Q: The target is a winged helix-turn-helix transcriptional regulator: MMSDDDFDLTLFLPYLLNQAAEASSMQFQQFYKDRYGMLRTEWRVLFHLGLYGQMTARDIGFRAKMHKTKISRAVQKLSERRFVSRARDDEDRRVERLSLTAQGRAAYRDLYAVAQRYDAELTAGMTQGERHALRQLLVKLQDRGSTSGDRNSGKTAGRT

The starting design is a 64-residue minibinder: MTIDEVADELLQEITEEEMDEMVDSLPGDPWYLDFEDIEGYEVLRFPGYVFVVDGDIVRVYKRK

Computed backbone of the complex, before any changes:
Amino acid sequence: MMSDDDFDLTLFLPYLLNQAAEASSMQFQQFYKDRYGMLRTEWRVLFHLGLYGQMTARDIGFRAKMHKTKISRAVQKLSERRFVSRARDDEDRRVERLSLTAQGRAAYRDLYAVAQRYDAELTAGMTQGERHALRQLLVKLQDRGSTSGDRNSGKTAGRT
Amino acid sequence: MTIDEVADELLQEITEEEMDEMVDSLPGDPWYLDFEDIEGYEVLRFPGYVFVVDGDIVRVYKRK
């Protein structure tokens, strides 16, 4: 009986990526959870509003690849913390614009500084060439994933 | 406010992923949904339905 299978399932890229994402993000997730009581979806909304400024839920859904129910739940929680304000468009009541409050901007700046340090520590054992190649390859895979599949709401990986 | 005040009979129990699919297939505002905190639960009042998130399950009620 012969086997010519060189494929190692423990190196199956979707599996490795899921494992790496969970392992690499767990301590950062714990930080915003412990400090702000913030869930991952809430952090993602805060992050987008901090980075891009005022947005609609549709804008966030498109950029973050988040389902509208997750965005609505996150916005409610962030509003309860007074991190996010909502403003309905005077001309079209169906349009609601979201922005960070002063408290939300402060939380964003705090978490941004933590994320910068965390990212540097996460990759400290890599050369500059390795860090560059890793990011390039992940973006390449992300683009291919976008064309072959959309939402996976059941994932618990540390993806943004 | 109580869940009994906004919801009628329980229709089914589903996952959050299944709730997302139902919301996508039903008429309503596509991109902004108003979740509420009712009795400590995340509750969505959607046309025809009330969704109550309880841990890993979502209870779907007929809307009053």
């Amino acid at each position: 009986m012969m086997s010519d299978d060189d494929f190692d399932l423990t190196l199956f890229l979707p599996y490795l990526l899921n494992q790496a994402a969970e392992a690499s993000s767990m301590q950062f997730q714990q930080f915003y959870k412990d400090r702000y009581g913030m869930l991952r979806t809430e952090w993602r909304v805060l992050f987008h509003l901090g980075l891009y400024g005022q947005m609609t839920a549709r804008d966030i859904g498109f950029r973050a690849k988040m389902h509208k129910t997750k965005i609505s739940r996150a916005v409610q929680k962030l509003s309860e913390r007074r991190f996010v304000s909502r403003a309905r468009d005077d001309e079209d009541r169906r349009v609601e614009r979201l922005s960070l409050t002063a408290q939300g901007r402060a939380a964003y700046r705090d978490l941004y500084a933590v994320a910068q340090r965390y990212d540097a520590e996460l990759t400290a054992g890599m050369t500059q060439g390795e860090r560059h190649a890793l990011r390039q390859l992940l973006v390449k895979l992300q683009d291919r994933g976008s064309t072959s599949g959309d939402r996976n709401s059941g994932k618990t990986a540390g993806r943004t | 406010m109580t869940i009994d005040e906004v919801a009628d009979e329980l229709l089914q129990e589903i996952t959050e992923e299944e709730m997302d699919e139902m919301v996508d297939s039903l008429p309503g505002d596509p991109w902004y949904l108003d979740f509420e905190d009712i009795e400590g639960y995340e509750v969505l009042r959607f046309p025809g339905y009330v969704f109550v998130v309880d841990g890993d399950i979502v209870r779907v009620y007929k809307r009053k």

Where do they meet?

A: At a positively charged patch of the target, with K68, K70, R73 and K77 on a helix, H67 in the adjoining loop, and R86 and R88 on a strand. The binder covers it with its first helix, a loop and some strand residues. All structures and binding changes here are computed by a model assessing each interface, not measured.

Q: Take W to D at position 31. This binder loop tryptophan rests against the target's A57, R58, G61 and K68. Is the mutant predicted to be the better binder?

A: No, predicted worse, and it cannot be placed reliably. Aspartate's charge suits the patch but probably cannot replace a broad ring's packing. The starting sequence remains the working design.

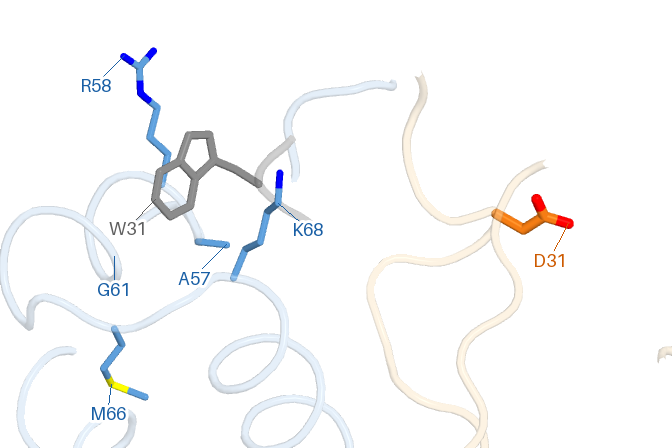
W to D at position 31, overlaid on the earlier pose, with the old side chain gray, the new one orange, and target A57, R58, G61 and K68 blue. The close-ups each come from a single predicted structure, whose polar contacts are dashed; some don't hold up in repeat predictions, and the text doesn't count them.

Q: Consider E to F at position 17 with L to Q at position 33. The binder's helical E17 has no steady partner, while loop residue L33 meets target K68, T69 and S72. Would dropping this mutant mean missing a better binder?

A: No, drop it; predicted binding declines. No dependable pose emerges. Losing leucine's nonpolar packing may hurt, but the edits cannot be separated.

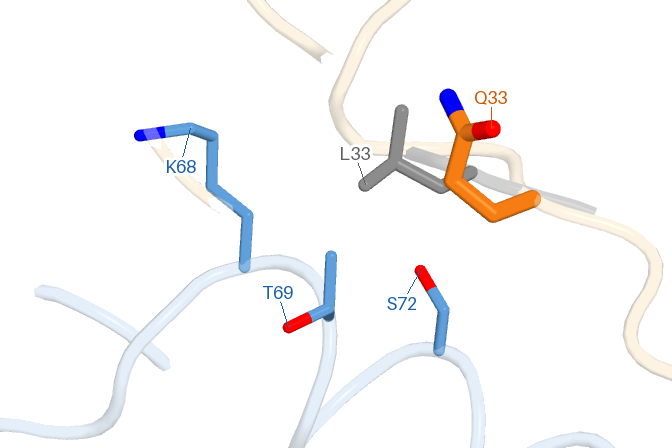
L to Q at position 33, near target K68, T69 and S72.

Q: How do D to E at position 20 and E to Q at position 42 change binding? On the binder's helix, D20 contacts target H67, T69 and K70; on a strand, E42 salt-bridges R73 and touches K77.

A: They boost predicted binding, and both enter the working design. E20 keeps H67 and the K70 salt bridge but loses a hydrogen bond to T69. Q42 trades its salt bridge for hydrogen bonds to target R73 and Q76. An amide both donates and accepts, which may suit that spot, though either edit could be responsible.

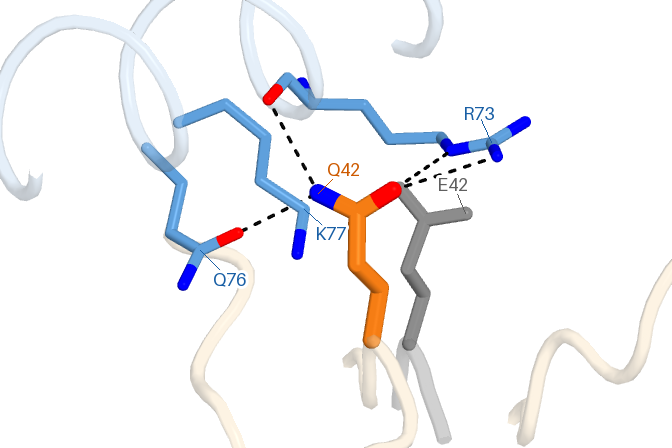
E to Q at position 42, near target R73, Q76 and K77.

Q: Is L to H at position 33 with F to Y at position 35 predicted to bind better? The old loop residues together cover target K68, T69, S72, R73 and Q76.

A: No, predicted far worse, with no trustworthy placement. Both edits add polar groups where nonpolar packing seems preferred.

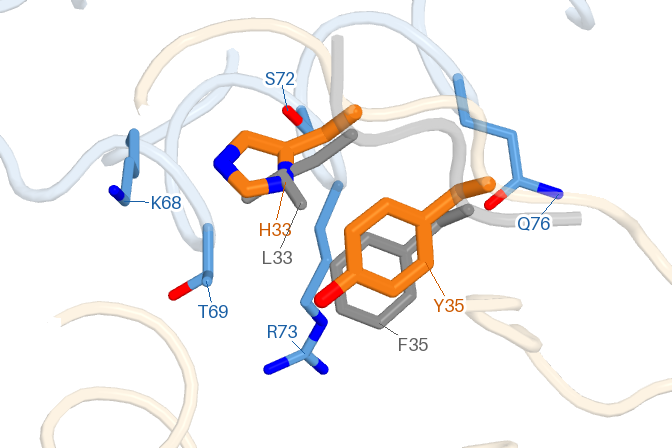
L to H at position 33 and F to Y at position 35, near target K68, T69, S72, R73 and Q76.

Q: E to Q at position 16 replaces a binder helix residue that salt-bridges target K70 and R73. Would skipping it cost me a better binder?

A: No, skip it; modelled binding declines. Q16 makes only a hydrogen bond to R73, which suggests that glutamate's charge matters beyond its shape.

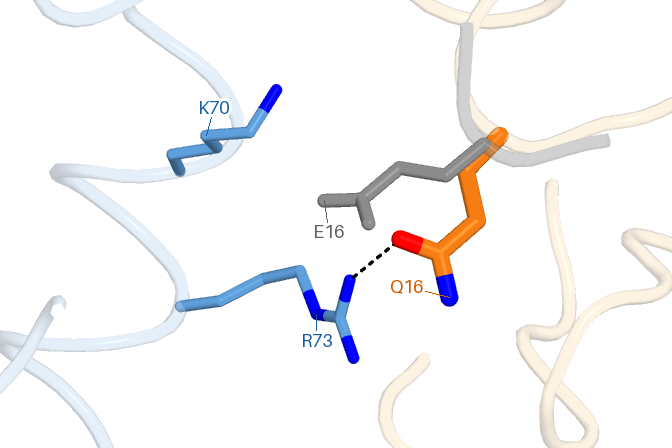
E to Q at position 16, near target K70 and R73.

Q: Now pair E to Q at position 16 with D to T at position 24, where the helical aspartate hydrogen-bonds to target H67 and salt-bridges K68. Briefly, how does binding change?

A: It erodes sharply in the prediction, leaving the pose uncertain. The decline exceeds that of Q16 alone, so removing another acid probably adds harm.

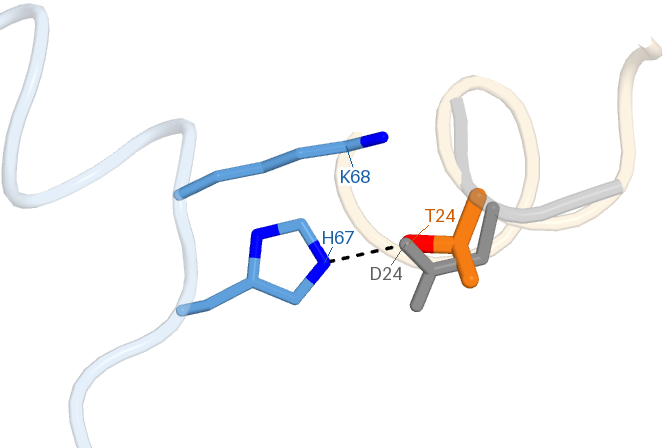
D to T at position 24, near target H67 and K68.

Q: P to D at position 30 replaces a binder loop proline that only grazes target K68. Is this predicted to be the better binder?

A: Yes, predicted better, and it joins the working design. D30 makes a backbone hydrogen bond with K68 and leans on target R94. Binder Y32 gains a hydrogen bond to target R86, although E16 loses its K70 bridge. A more flexible, acidic loop may settle better against this basic surface.

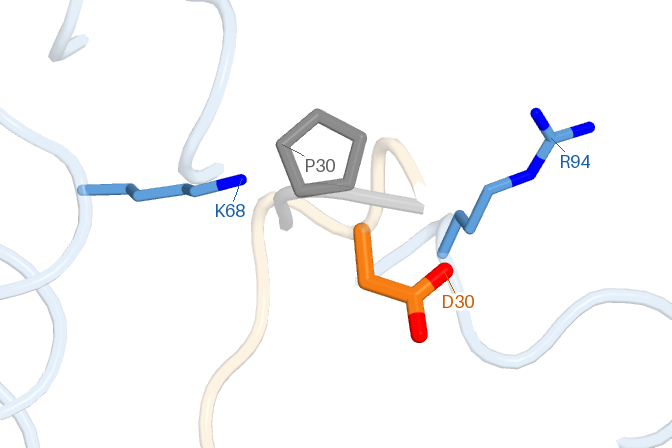
P to D at position 30, near target K68 and R94.

Q: Take M to F at position 19 with P to A at position 27, both in the binder's helix. M19 brushes target T69, and P27 has no steady contact. Would dropping the pair mean missing a better binder?

A: Yes, keep it; it is predicted to bind better and becomes the working design. F19 lies against T69, A27 grazes target K68, and binder E16 regains its K70 bridge. The ring may improve packing and alanine may steady the helix, but neither edit is tested alone.

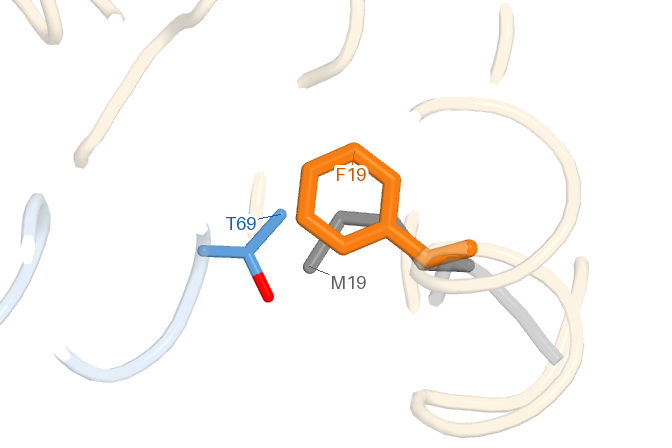
M to F at position 19, near target T69.

Q: Explain how E to K at position 16 with E to D at position 20 changes binding. Both binder glutamates salt-bridge target K70, and E16 also pairs with R73.

A: Predicted binding erodes severely, and no clear pose remains. Lysine probably repels those positive residues, while the shorter aspartate may reach less well.

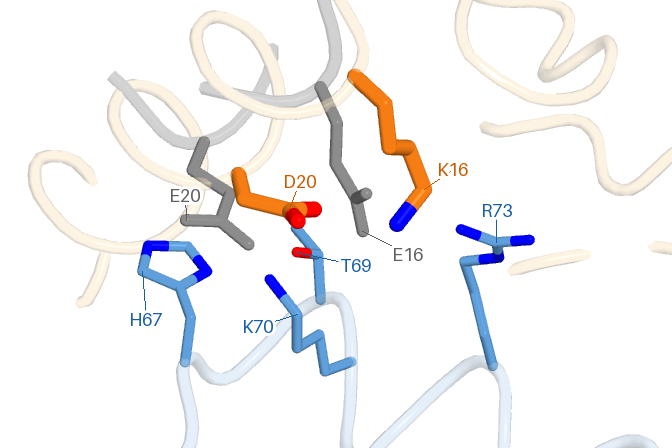
E to K at position 16 and E to D at position 20, overlaid on the earlier pose near target H67, T69, K70 and R73.

Q: What about just V in place of that bridging glutamate, E to V at position 16? Is it predicted to bind better?

A: No, predicted far worse. The binder adopts a different pose, with V16 against target H67 and T69. The salt bridges to K70 and R73 may help hold the helix in register.

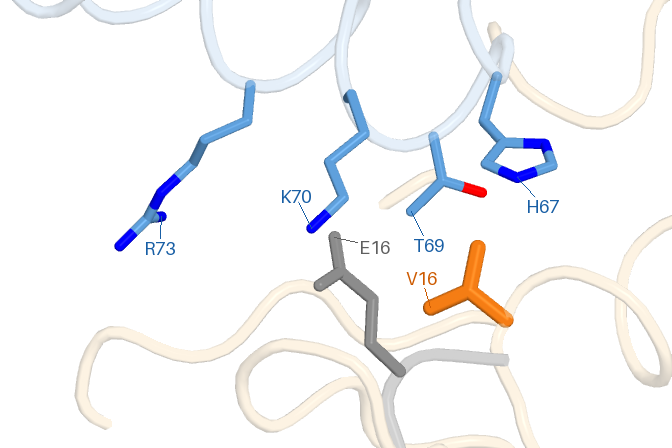
E to V at position 16, near target H67, T69, K70 and R73.

Q: Consider Y to E at position 32 with F to E at position 35. In the binder's loop, Y32 rests on target R88 and E96, and F35 on T69, S72, R73 and Q76. Would omitting this mutant lose a better binder?

A: No, omit it; expected binding falls steeply, without a reliable pose. Extra negative charge apparently cannot make up for the rings' packing, even on a basic target.

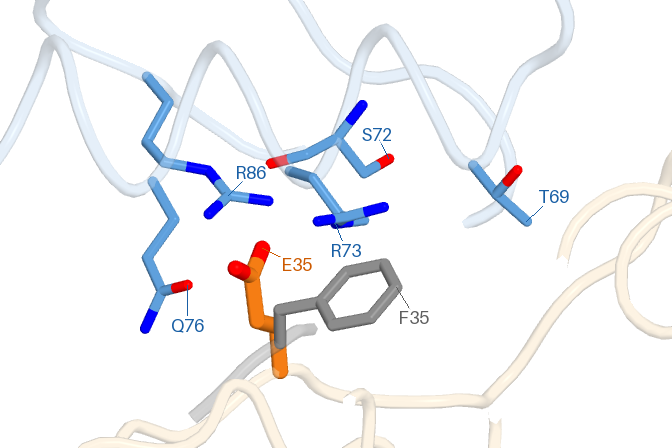
F to E at position 35, overlaid on the earlier pose near target T69, S72, R73 and Q76.

Q: How do E to W at position 20 and A to V at position 27 change binding? On the binder's helix, E20 holds target H67 and K70, while A27 skims K68.

A: They greatly erode predicted binding, and the placement is unresolved. Tryptophan removes a charge and adds bulk, and valine suits helices less well than alanine; either could contribute.

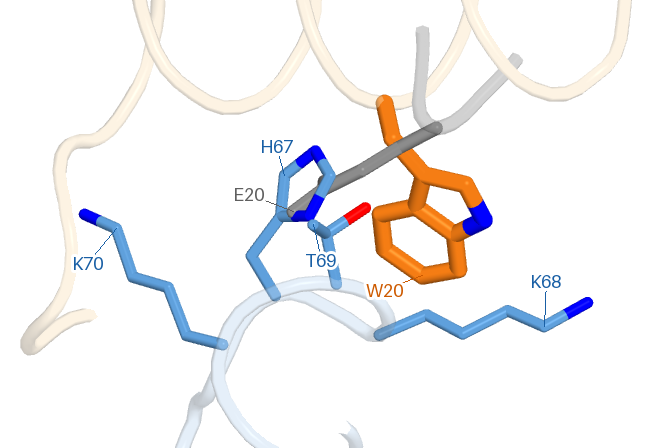
E to W at position 20, near target H67, K68, T69 and K70.

Q: Take Y to N at position 32 with D to E at position 34. Binder Y32 lies on target R88 and E96, and its loop neighbour D34 now hardly reaches R86. Is the mutant predicted to be better?

A: No, predicted comparable, so the working design stays. N32 hydrogen-bonds to the backbone of target R94, and E34 salt-bridges R88, while binder D30 loses its own bridge to R88. Gains and losses may cancel.

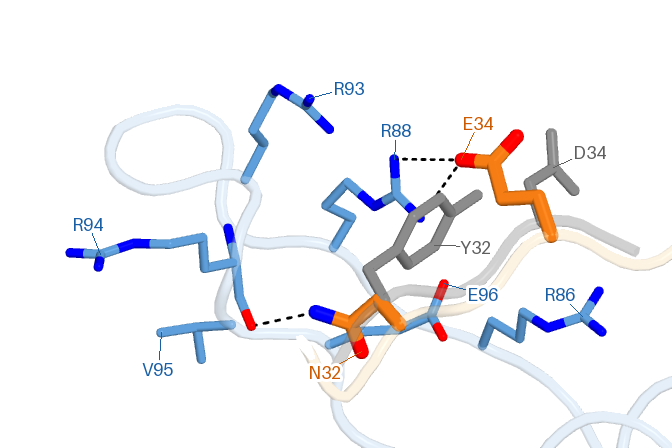
Y to N at position 32 and D to E at position 34, near target R86, R88, R94 and E96.

Q: Consider D to T at position 24 with V to Y at position 53. Binder D24 hydrogen-bonds to target H67, and V53, on a strand, touches R73. Would dropping these mean missing a better binder?

A: No, drop them; predicted binding declines sharply. Both of those contacts survive, but T24 loses packing against H67, and binder V23, D30 and W31 each lose an interaction. The contacts don't fully explain so large a fall.

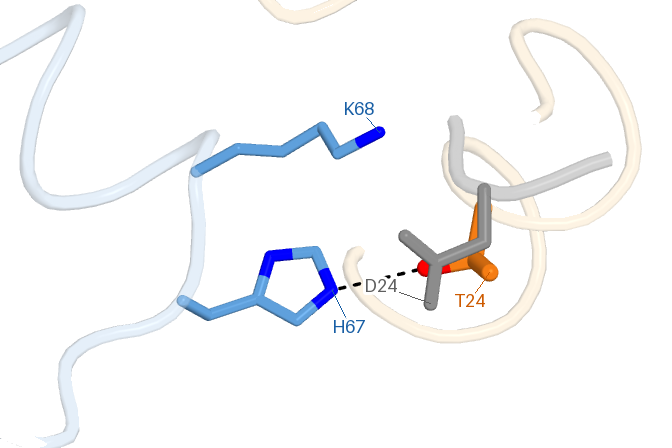
D to T at position 24, near target H67 and K68.

Q: What do L to S at position 33 and E to H at position 36 do to binding? Binder L33 nestles against target K68, T69 and S72, while strand residue E36 just reaches Q76.

A: They erode modelled binding severely. S33 hydrogen-bonds to target S72 and R86, H36 stays peripheral, and binder W31 loses contact with R58 and G61. Small, polar serine probably cannot replace leucine's bulk, though H36 may contribute.

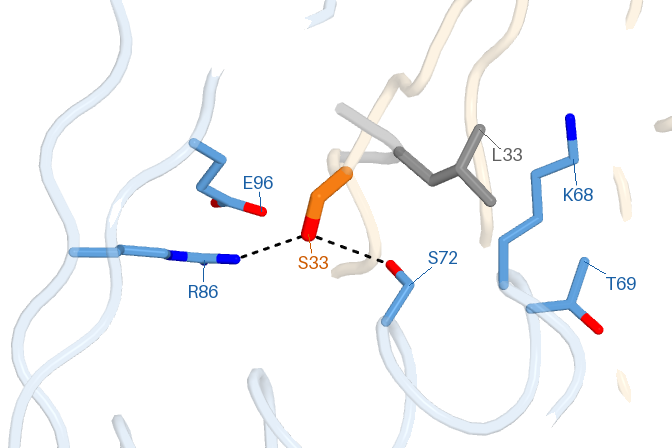
L to S at position 33, near target K68, T69, S72 and R86.

Q: Is D to L at position 30 with Y to P at position 32 predicted to bind better? In the binder's loop, D30 salt-bridges target R88 and contacts K68 and R94; Y32 covers R88 and E96.

A: No, predicted worse. L30 retains K68 and R94, and P32 retains E96, but neither engages R88. That loss, or proline's constraint on the loop, may be the cause.

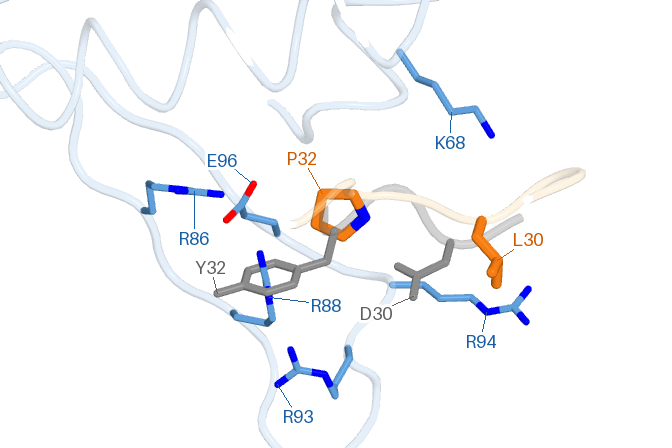
D to L at position 30 and Y to P at position 32, near target K68, R88, R94 and E96.

Q: F to I at position 35 replaces the binder loop ring lying across target T69, S72, R73 and Q76. Would leaving it out mean missing a better binder?

A: No, it is predicted to bind about the same, so F35 stays. I35 keeps all those partners except T69, suggesting that nonpolar bulk matters more here than aromaticity.

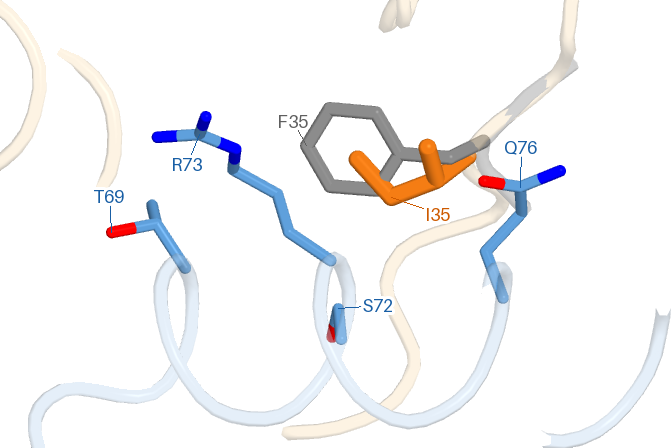
F to I at position 35, near target T69, S72, R73 and Q76.

Q: Which design comes out best overall?

A: The working design, with D to E at position 20, E to Q at position 42, P to D at position 30, M to F at position 19 and P to A at position 27. It is predicted to bind far better than the start, with a confidently modelled interface.

Its sequence is: MTIDEVADELLQEITEEEFEEMVDSLAGDDWYLDFEDIEGYQVLRFPGYVFVVDGDIVRVYKRK

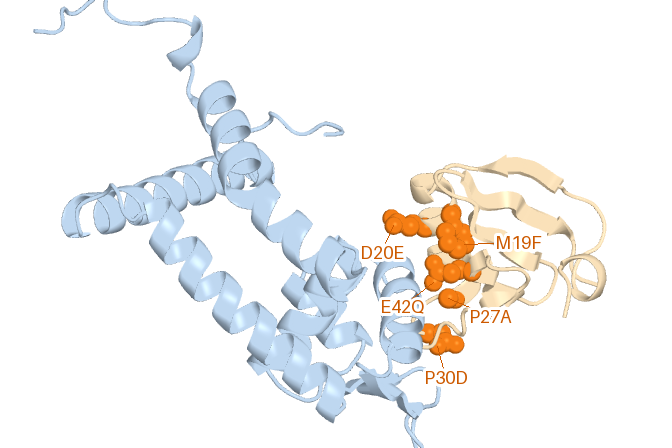
The final complex, with the target pale blue, the binder pale orange and side chains that differ from the start as orange spheres.

Q: What does this target want from a binder?

A: The predictions favor acids along the binder's helix: most clearly E16, facing target K70 and R73, and probably E20 and D24 near H67. In the binder's loop they favor large nonpolar side chains against the target's helices: W31, L33, and F or I at position 35. They also favor aspartate over proline at position 30. F19, A27 and the hydrogen-bonding Q42 belong to favored pairs, so their separate value is uncertain.

They disfavor neutralizing or reversing the charge at position 16, and making positions 31, 33 or 35 polar, although the evidence at 33 and 35 comes from paired edits. Negative charge appears useful where it reaches a target lysine or arginine without sacrificing that packing.